Mutations in a minibinder designed against an alpha-type protein kinase domain

The target was the alpha-type protein kinase domain-containing protein from Sclerodermatineae.

Target sequence: MFLTRRPYIDDHPTEPGPPFTRYSLKDESSMLYREANVLYWAKALLKMTYDFVDCAIQGAEASPPFNIPRLRFVDAGLLLTYSSAAVAPPEGSKRPAKPSGMVCTMFLAEEFIPTTSDADFVKYIHNGDAVPCDLINARAEEIALFLAFTQHVQYTRTGGQVYISDYQGSELLLTDPQILTHP

Starting binder sequence: RRRRRRRRRRKMLKFYIRLFKGVIASGDDEAAEAMLRIFKKLLKELEEDDDDDDSAEAKELARKEISKIKKIIRILEMIFFFDPNGNFRISR

Modelled complex:
Amino acid sequence: MFLTRRPYIDDHPTEPGPPFTRYSLKDESSMLYREANVLYWAKALLKMTYDFVDCAIQGAEASPPFNIPRLRFVDAGLLLTYSSAAVAPPEGSKRPAKPSGMVCTMFLAEEFIPTTSDADFVKYIHNGDAVPCDLINARAEEIALFLAFTQHVQYTRTGGQVYISDYQGSELLLTDPQILTHP
Amino acid sequence: RRRRRRRRRRKMLKFYIRLFKGVIASGDDEAAEAMLRIFKKLLKELEEDDDDDDSAEAKELARKEISKIKKIIRILEMIFFFDPNGNFRISR
Repeated sequence: MFLTRRPYIDDHPTEPGPPFTRYSLKDESSMLYREANVLYWAKALLKMTYDFVDCAIQGAEASPPFNIPRLRFVDAGLLLTYSSAAVAPPEGSKRPAKPSGMVCTMFLAEEFIPTTSDADFVKYIHNGDAVPCDLINARAEEIALFLAFTQHVQYTRTGGQVYISDYQGSELLLTDPQILTHP
Repeated sequence: RRRRRRRRRRKMLKFYIRLFKGVIASGDDEAAEAMLRIFKKLLKELEEDDDDDDSAEAKELARKEISKIKKIIRILEMIFFFDPNGNFRISR
């Protein structure tokens, strides 16, 4: 099963007339690009954090006295589809030949996070908390503590500019990040 | 009195948690090390101040305080282990 996301504007009329989905596609594209960009930067911030951690472990004489959980963000991609007869429009034209019945739809396809119950999906870090909240089990709390530490690494190594402010997912895959930026 | 001491300790804990945020953000290793010592001392006091005749409510509050302090200590230990010389902000 694949999770796809398609933003949908309620004032989008069914294509009962001339090209009318252009602004809807534009709005959908902007939202989906923004979501993809946040995920991309969250992946980069977490990779930077693990690179730092791994480098420090390699240089240390002793193993750390705590476990280092290994998580990553889901993969994602943007998909642009045209209904049955849709073909890429002529170059340079905004409204070329997408006549009645043609729909351009953009999806954000995300890697599926397998869980056996809702409890297997955990919100590890809530925005604004100095200390992670108590969680159902010790493994989830261990992960949350490490993720709180990653926020510190990201904050200090970016000079106080950015860090991942929300973390949620499984024990392996994270999704729906938020990134806080210093104004 | 025992109840008064616990209320003072709760006020101290809230104060040190606010300082913890600032110390973490500053990257000041000496302050981080001092915070680690402070929280370790508070943990020892809380664990020694347990409770023969405490109510269930008082015991639960103490458990929550101990849990929070242990979490803070773990975060500080990670910071100190990975950046013992305050070089998180590595510039060239």

All structures and effects described here were computed, and none rests on a binding measurement.

1. The binder mutation K71N left predicted affinity about the same. In the third helix, K71 had formed a salt bridge with target D134, hydrogen-bonded to the backbone of P132 and C133, and packed against V131 and L145. The shorter, neutral asparagine kept the P132 bond and the L145 contact and found a new hydrogen bond to target E141. The salt bridge disappeared, as did the bond from binder S67 to D134, while binder K68 gained contact with target C133. The new interactions may have offset the lost ones. The starting design remained the running best.

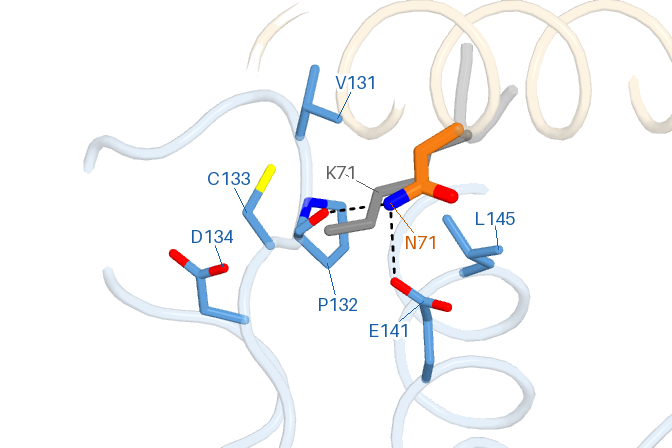
K71N is shown with target V131, P132, C133, D134, E141 and L145, with the old side chain in gray, the new one in orange and the target residues in blue. These views use one predicted model apiece and draw its polar contacts as dashes; only those that persist from model to model count as bonds in the text.

2. With F82R, predicted affinity fell steeply. Binder F82, at the end of the third helix, had occupied a hydrophobic pocket lined by target F52, V53, A56, I57, F66, I68 and F149. The mutant could not be placed reliably on the target, so its contacts were unknown. Burying a charged guanidinium group among nonpolar side chains is costly, and arginine probably could not replace the phenyl ring there.

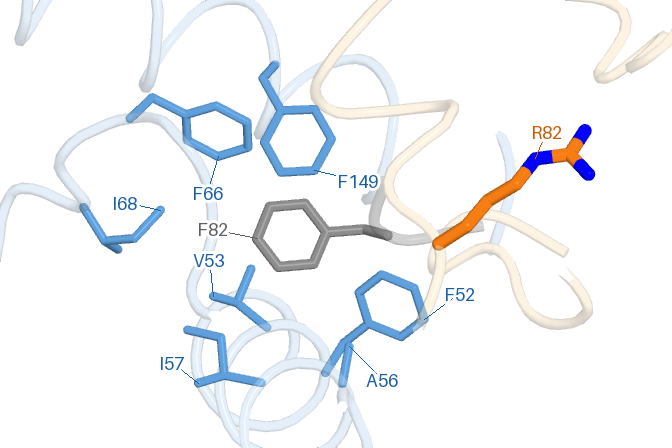
F82R is shown with target F52, V53, A56, I57, F66, I68 and F149, with the mutant superimposed on the earlier design's pose.

3. Predicted affinity fell for K21V/I75W/R89N. Binder K21, in the first helix, had rested against target A130, I75 had packed against target L145 and A148, and R89 had only grazed target T156. No dependable binding mode emerged for the mutant. Tryptophan may have been too bulky for the space that isoleucine filled, but the effects of the three mutations could not be separated.

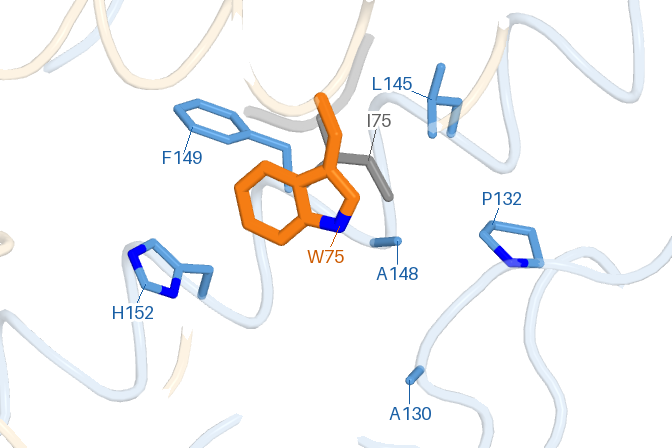
I75W is shown with target A130, P132, L145, A148, F149 and H152.

4. M78L/F82D produced a large fall in predicted affinity. Binder M78 had lain against target F66, L145, F146 and F149, one helical turn from F82. The mutant's position on the target was uncertain. Leucine preserved the nonpolar character of position 78, whereas aspartate removed the ring at position 82 and brought a negative charge to a hydrophobic pocket. F82D was therefore the likelier cause, although it was not tested alone.

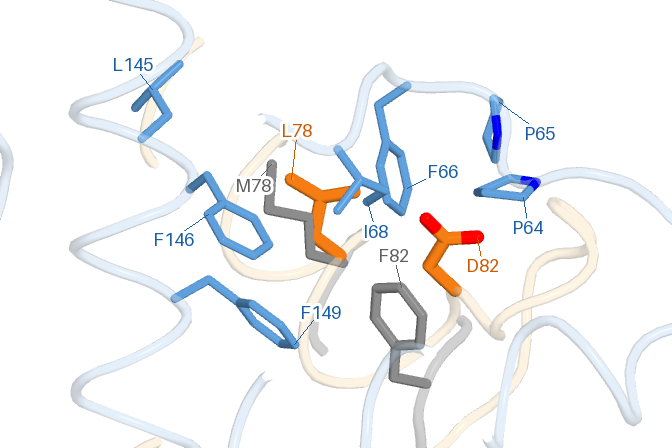
F82D and M78L are shown with target P64, P65, F66, I68, L145, F146 and F149, with the mutant superimposed on the earlier design's pose.

5. For K71P/F81N/F82W, predicted affinity fell sharply. Binder F81 had covered the target loop from S63 to F66, and the model gave no trustworthy arrangement for the new complex. Each mutation carried a plausible cost. Proline could disturb the third helix and could not reproduce the polar contacts of K71, asparagine offered the loop little nonpolar surface, and tryptophan might overfill the pocket around position 82.

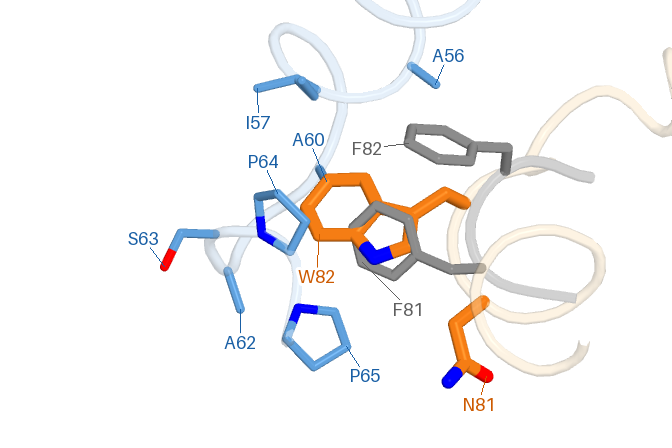
F82W and F81N are shown with target A56, I57, A60, A62, S63, P64 and P65.

6. The K71R/F82Y mutant also showed a large fall in predicted affinity. Its docking was too uncertain for contacts to be assigned. Both changes were chemically conservative, since arginine retained the positive charge that had paired with target D134 and tyrosine retained an aromatic ring. Given that position 71 had tolerated asparagine, suspicion fell mainly on the tyrosine hydroxyl, which may have lacked room or a hydrogen-bonding partner in the pocket.

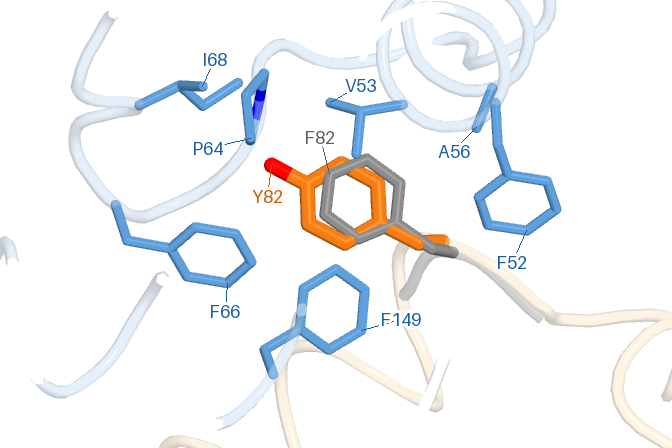
F82Y is shown with target F52, V53, A56, P64, F66, I68 and F149.

7. Predicted affinity rose with I24K/A25Q. In the first helix, binder I24 had packed against target H152 and formed a backbone hydrogen bond with it. K24 kept that bond, packed against target A148, and added hydrogen bonds to Q151 and the backbone of A130. Binder Q25 lay against target Y155, as alanine had. Elsewhere, binder F20 gained contact with target A130, and binder F88 lost contact with H152. Lysine seemed suited to this site because its aliphatic stem could pack while its amino group reached polar partners, although the glutamine may also have contributed. This mutant became the running best.

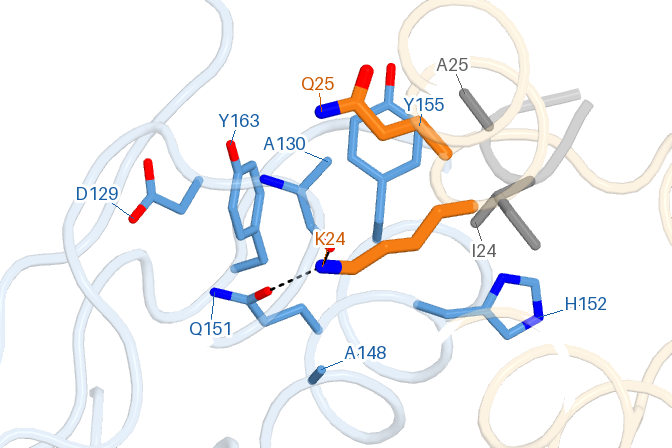
I24K and A25Q are shown with target D129, A130, A148, Q151, H152, Y155 and Y163.

8. F81I made no appreciable difference to predicted affinity. The phenylalanine had spanned target S63 to F66, whereas isoleucine touched only P65. Binder F88 picked up contacts with target A60 and P64, and binder S26 gained a backbone hydrogen bond to target H152. These gains may have compensated for the smaller side chain, and position 81 appeared not to require an aromatic ring. The mutation was not carried forward.

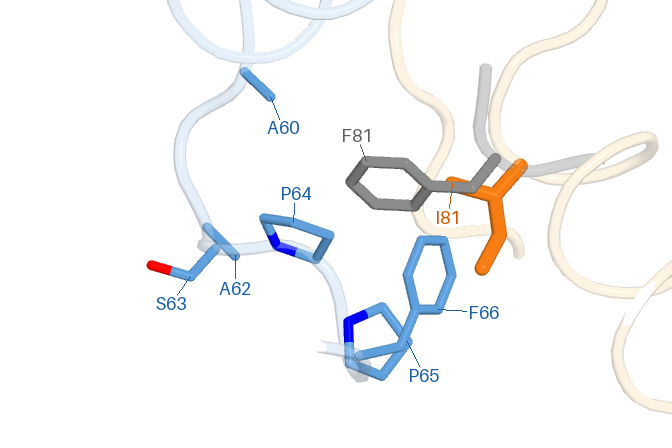
F81I is shown with target A60, A62, S63, P64, P65 and F66.

9. After K24N/Q25F/I79L, predicted affinity fell. Binder N24 lost the interactions that lysine had made with target A130, A148, Q151 and H152, and merely brushed Y155 and T156. F25 made no lasting contact, and binder F20 shifted from target A130 and V131 to H152. L79 packed against target F149 and H152 just as isoleucine had. The contacts thus pointed to the first helix, where asparagine was probably too short to reach the partners of lysine, though no mutation was tested separately.

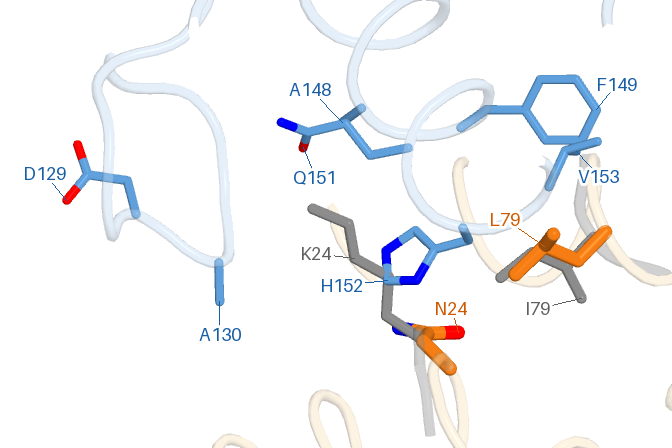
K24N and I79L are shown with target D129, A130, A148, F149, Q151, H152 and V153.

10. G86Y brought a rise in predicted affinity. Binder position 86 lay in the loop after the third helix, and neither glycine nor tyrosine touched the target consistently. Elsewhere, binder Q25 gained a hydrogen bond to target Y163, while binder R63 lost a salt bridge with target D134. These contacts did not clearly explain the result, though replacing a flexible glycine may have restrained the loop. The mutant, which also carried I24K/A25Q, became the running best.

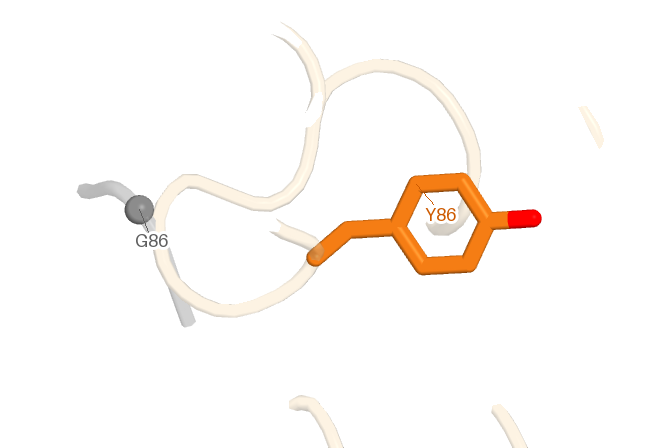
G86Y is shown with the previous binder superimposed on the new pose, and no target residue is near enough to be drawn.

11. Predicted affinity fell when K41G/R74T/M78L was introduced. Binder position 41, in the second helix, had no stable target contact before or after. T74 packed against target L145, as arginine had, while L78 retained target F66 and F149 but lost L145 and F146. Binder E77 gained contact with F66, but binder K24 no longer packed against target A148 and Q151, nor binder K71 against target D134. Glycine and threonine both favor helices less than the residues they replaced, which may have added to the cost.

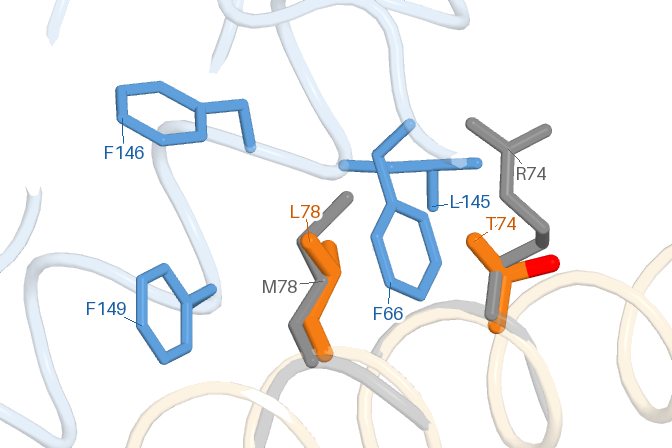
M78L and R74T are shown with target F66, L145, F146 and F149.

12. Q25R/E77K/F82Y led to a steep fall in predicted affinity. Binder Q25 had contacted target Y155 and Y163, and E77 had scarcely reached target F66. The mutant adopted no well-defined position on the target. The added positive charges could have mattered, but this was the second large fall involving F82Y, with different accompanying mutations. That pattern strengthened the inference that the pocket did not accept a hydroxyl group.

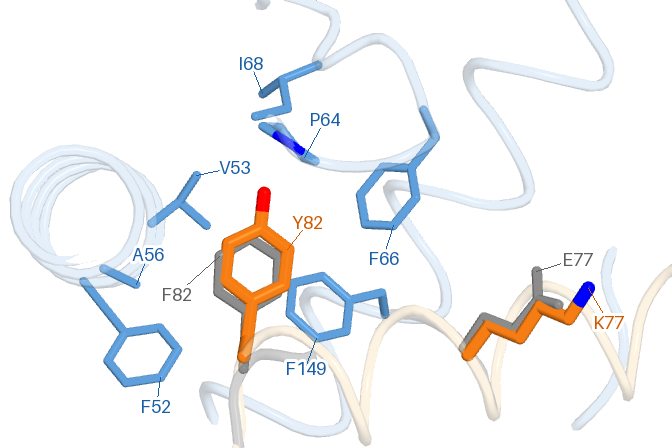
F82Y and E77K are shown with target F52, V53, A56, P64, F66, I68 and F149.

13. With R74T/M78L, predicted affinity fell, showing that the fall in mutant 11 had not required K41G. T74 again touched target L145, and L78 again touched only F66 and F149. Binder K24 lost its packing against target A148 and Q151, and binder Q25 lost its bond to target Y163. New contacts from binder E77 to target F66, and from binder D83 and Y86 to target H152, apparently did not compensate. Either mutation could have been responsible.

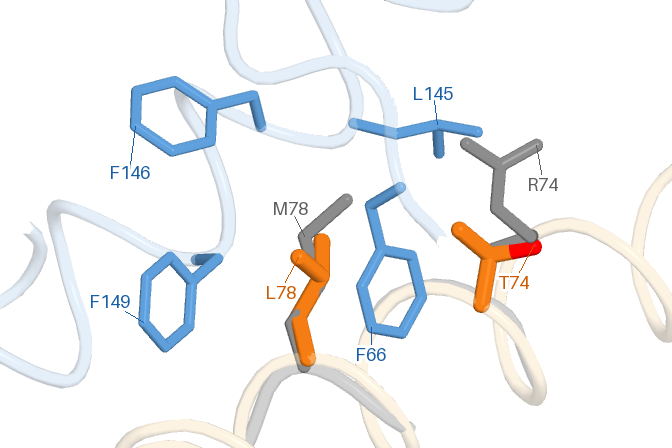
M78L and R74T are shown with target F66, L145, F146 and F149.

14. Predicted affinity rose sharply for S26T/E77Q/M78L. Binder S26 had made a backbone hydrogen bond to target H152, whereas T26 packed against Y155. Q77 lay against target F66, which glutamate had hardly touched, and L78 contacted F66 and F149. Binder Q25 lost its bond to target Y163, and binder F82 lost contact with F66. The extra methyl group of threonine and the removal of a charge beside F66 may both have improved packing against aromatic rings, but no single mutation could be credited. Because leucine was accommodated here, R74T became the likelier cause of the falls in mutants 11 and 13. This mutant became the running best.

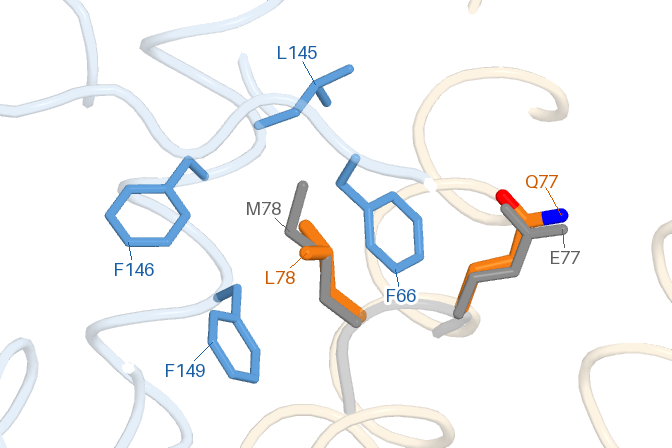
M78L and E77Q are shown with target F66, L145, F146 and F149.

15. L78V/F81S/R89W gave a large fall in predicted affinity. Binder V78 contacted target F66, L145 and F149, but S81 kept only a glancing contact with P65, where phenylalanine had covered P64, P65 and F66. Binder R89 had made no persistent contact, whereas W89 packed against target A56, P64, P65, F66 and F149. Among other shifts, binder T26, K71 and R74 lost their packing against target Y155, L145 and F66, respectively. The tryptophan may have occupied space opened by the smaller side chains without replacing their contribution, and valine may have weakened the helix. The mutant was not kept.

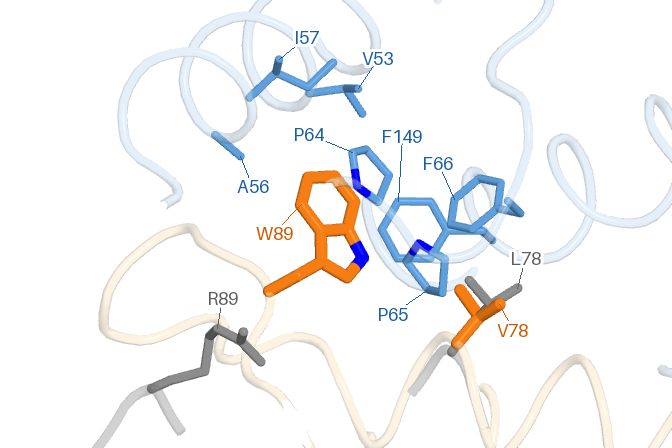
R89W and L78V are shown with target V53, A56, I57, P64, P65, F66 and F149, with the previous binder superimposed on the new pose.

The best design overall was mutant 14, which carried I24K/A25Q/S26T/E77Q/M78L/G86Y. Its interface was modelled with confidence, and its predicted affinity was far above that of the starting design.

Final binder sequence: RRRRRRRRRRKMLKFYIRLFKGVKQTGDDEAAEAMLRIFKKLLKELEEDDDDDDSAEAKELARKEISKIKKIIRILQLIFFFDPNYNFRISR

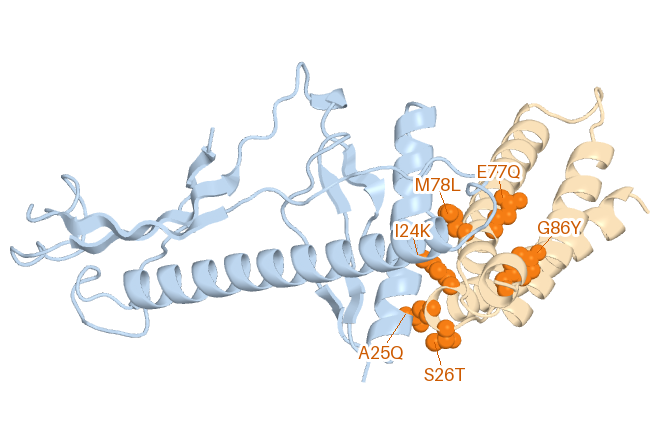
The final complex is shown with the target in pale blue, the binder in pale orange and the side chains that differ from the starting design as orange spheres.

The predictions favored a hydrophobic third helix centered on binder F82, seated among target F52, V53, A56, I57, I68 and F149. Around it, aliphatic side chains at binder positions 75, 78 and 79 covered target F66, L145, A148, F149 and H152. Phenylalanine or isoleucine at position 81 suited the target loop around P65, and the best design placed neutral Q77 and the long side chain of R74 against F66.

At the margins, the predictions favored a lysine at binder position 24 reaching target A130 and Q151, with Q25 and T26 against target Y155. Position 71 accepted either lysine, paired with target D134, or asparagine, bonded to E141. Tyrosine was preferred to glycine at position 86, despite making no consistent contact in the best design.

The clearest change to avoid was replacement of F82, since every mutant with a charged or larger aromatic residue there fell steeply in predicted affinity. On evidence from combined mutations only, the predictions also argued against shortening K24 or R74, proline at position 71, tryptophan at position 75 or 89, and small polar residues at position 81.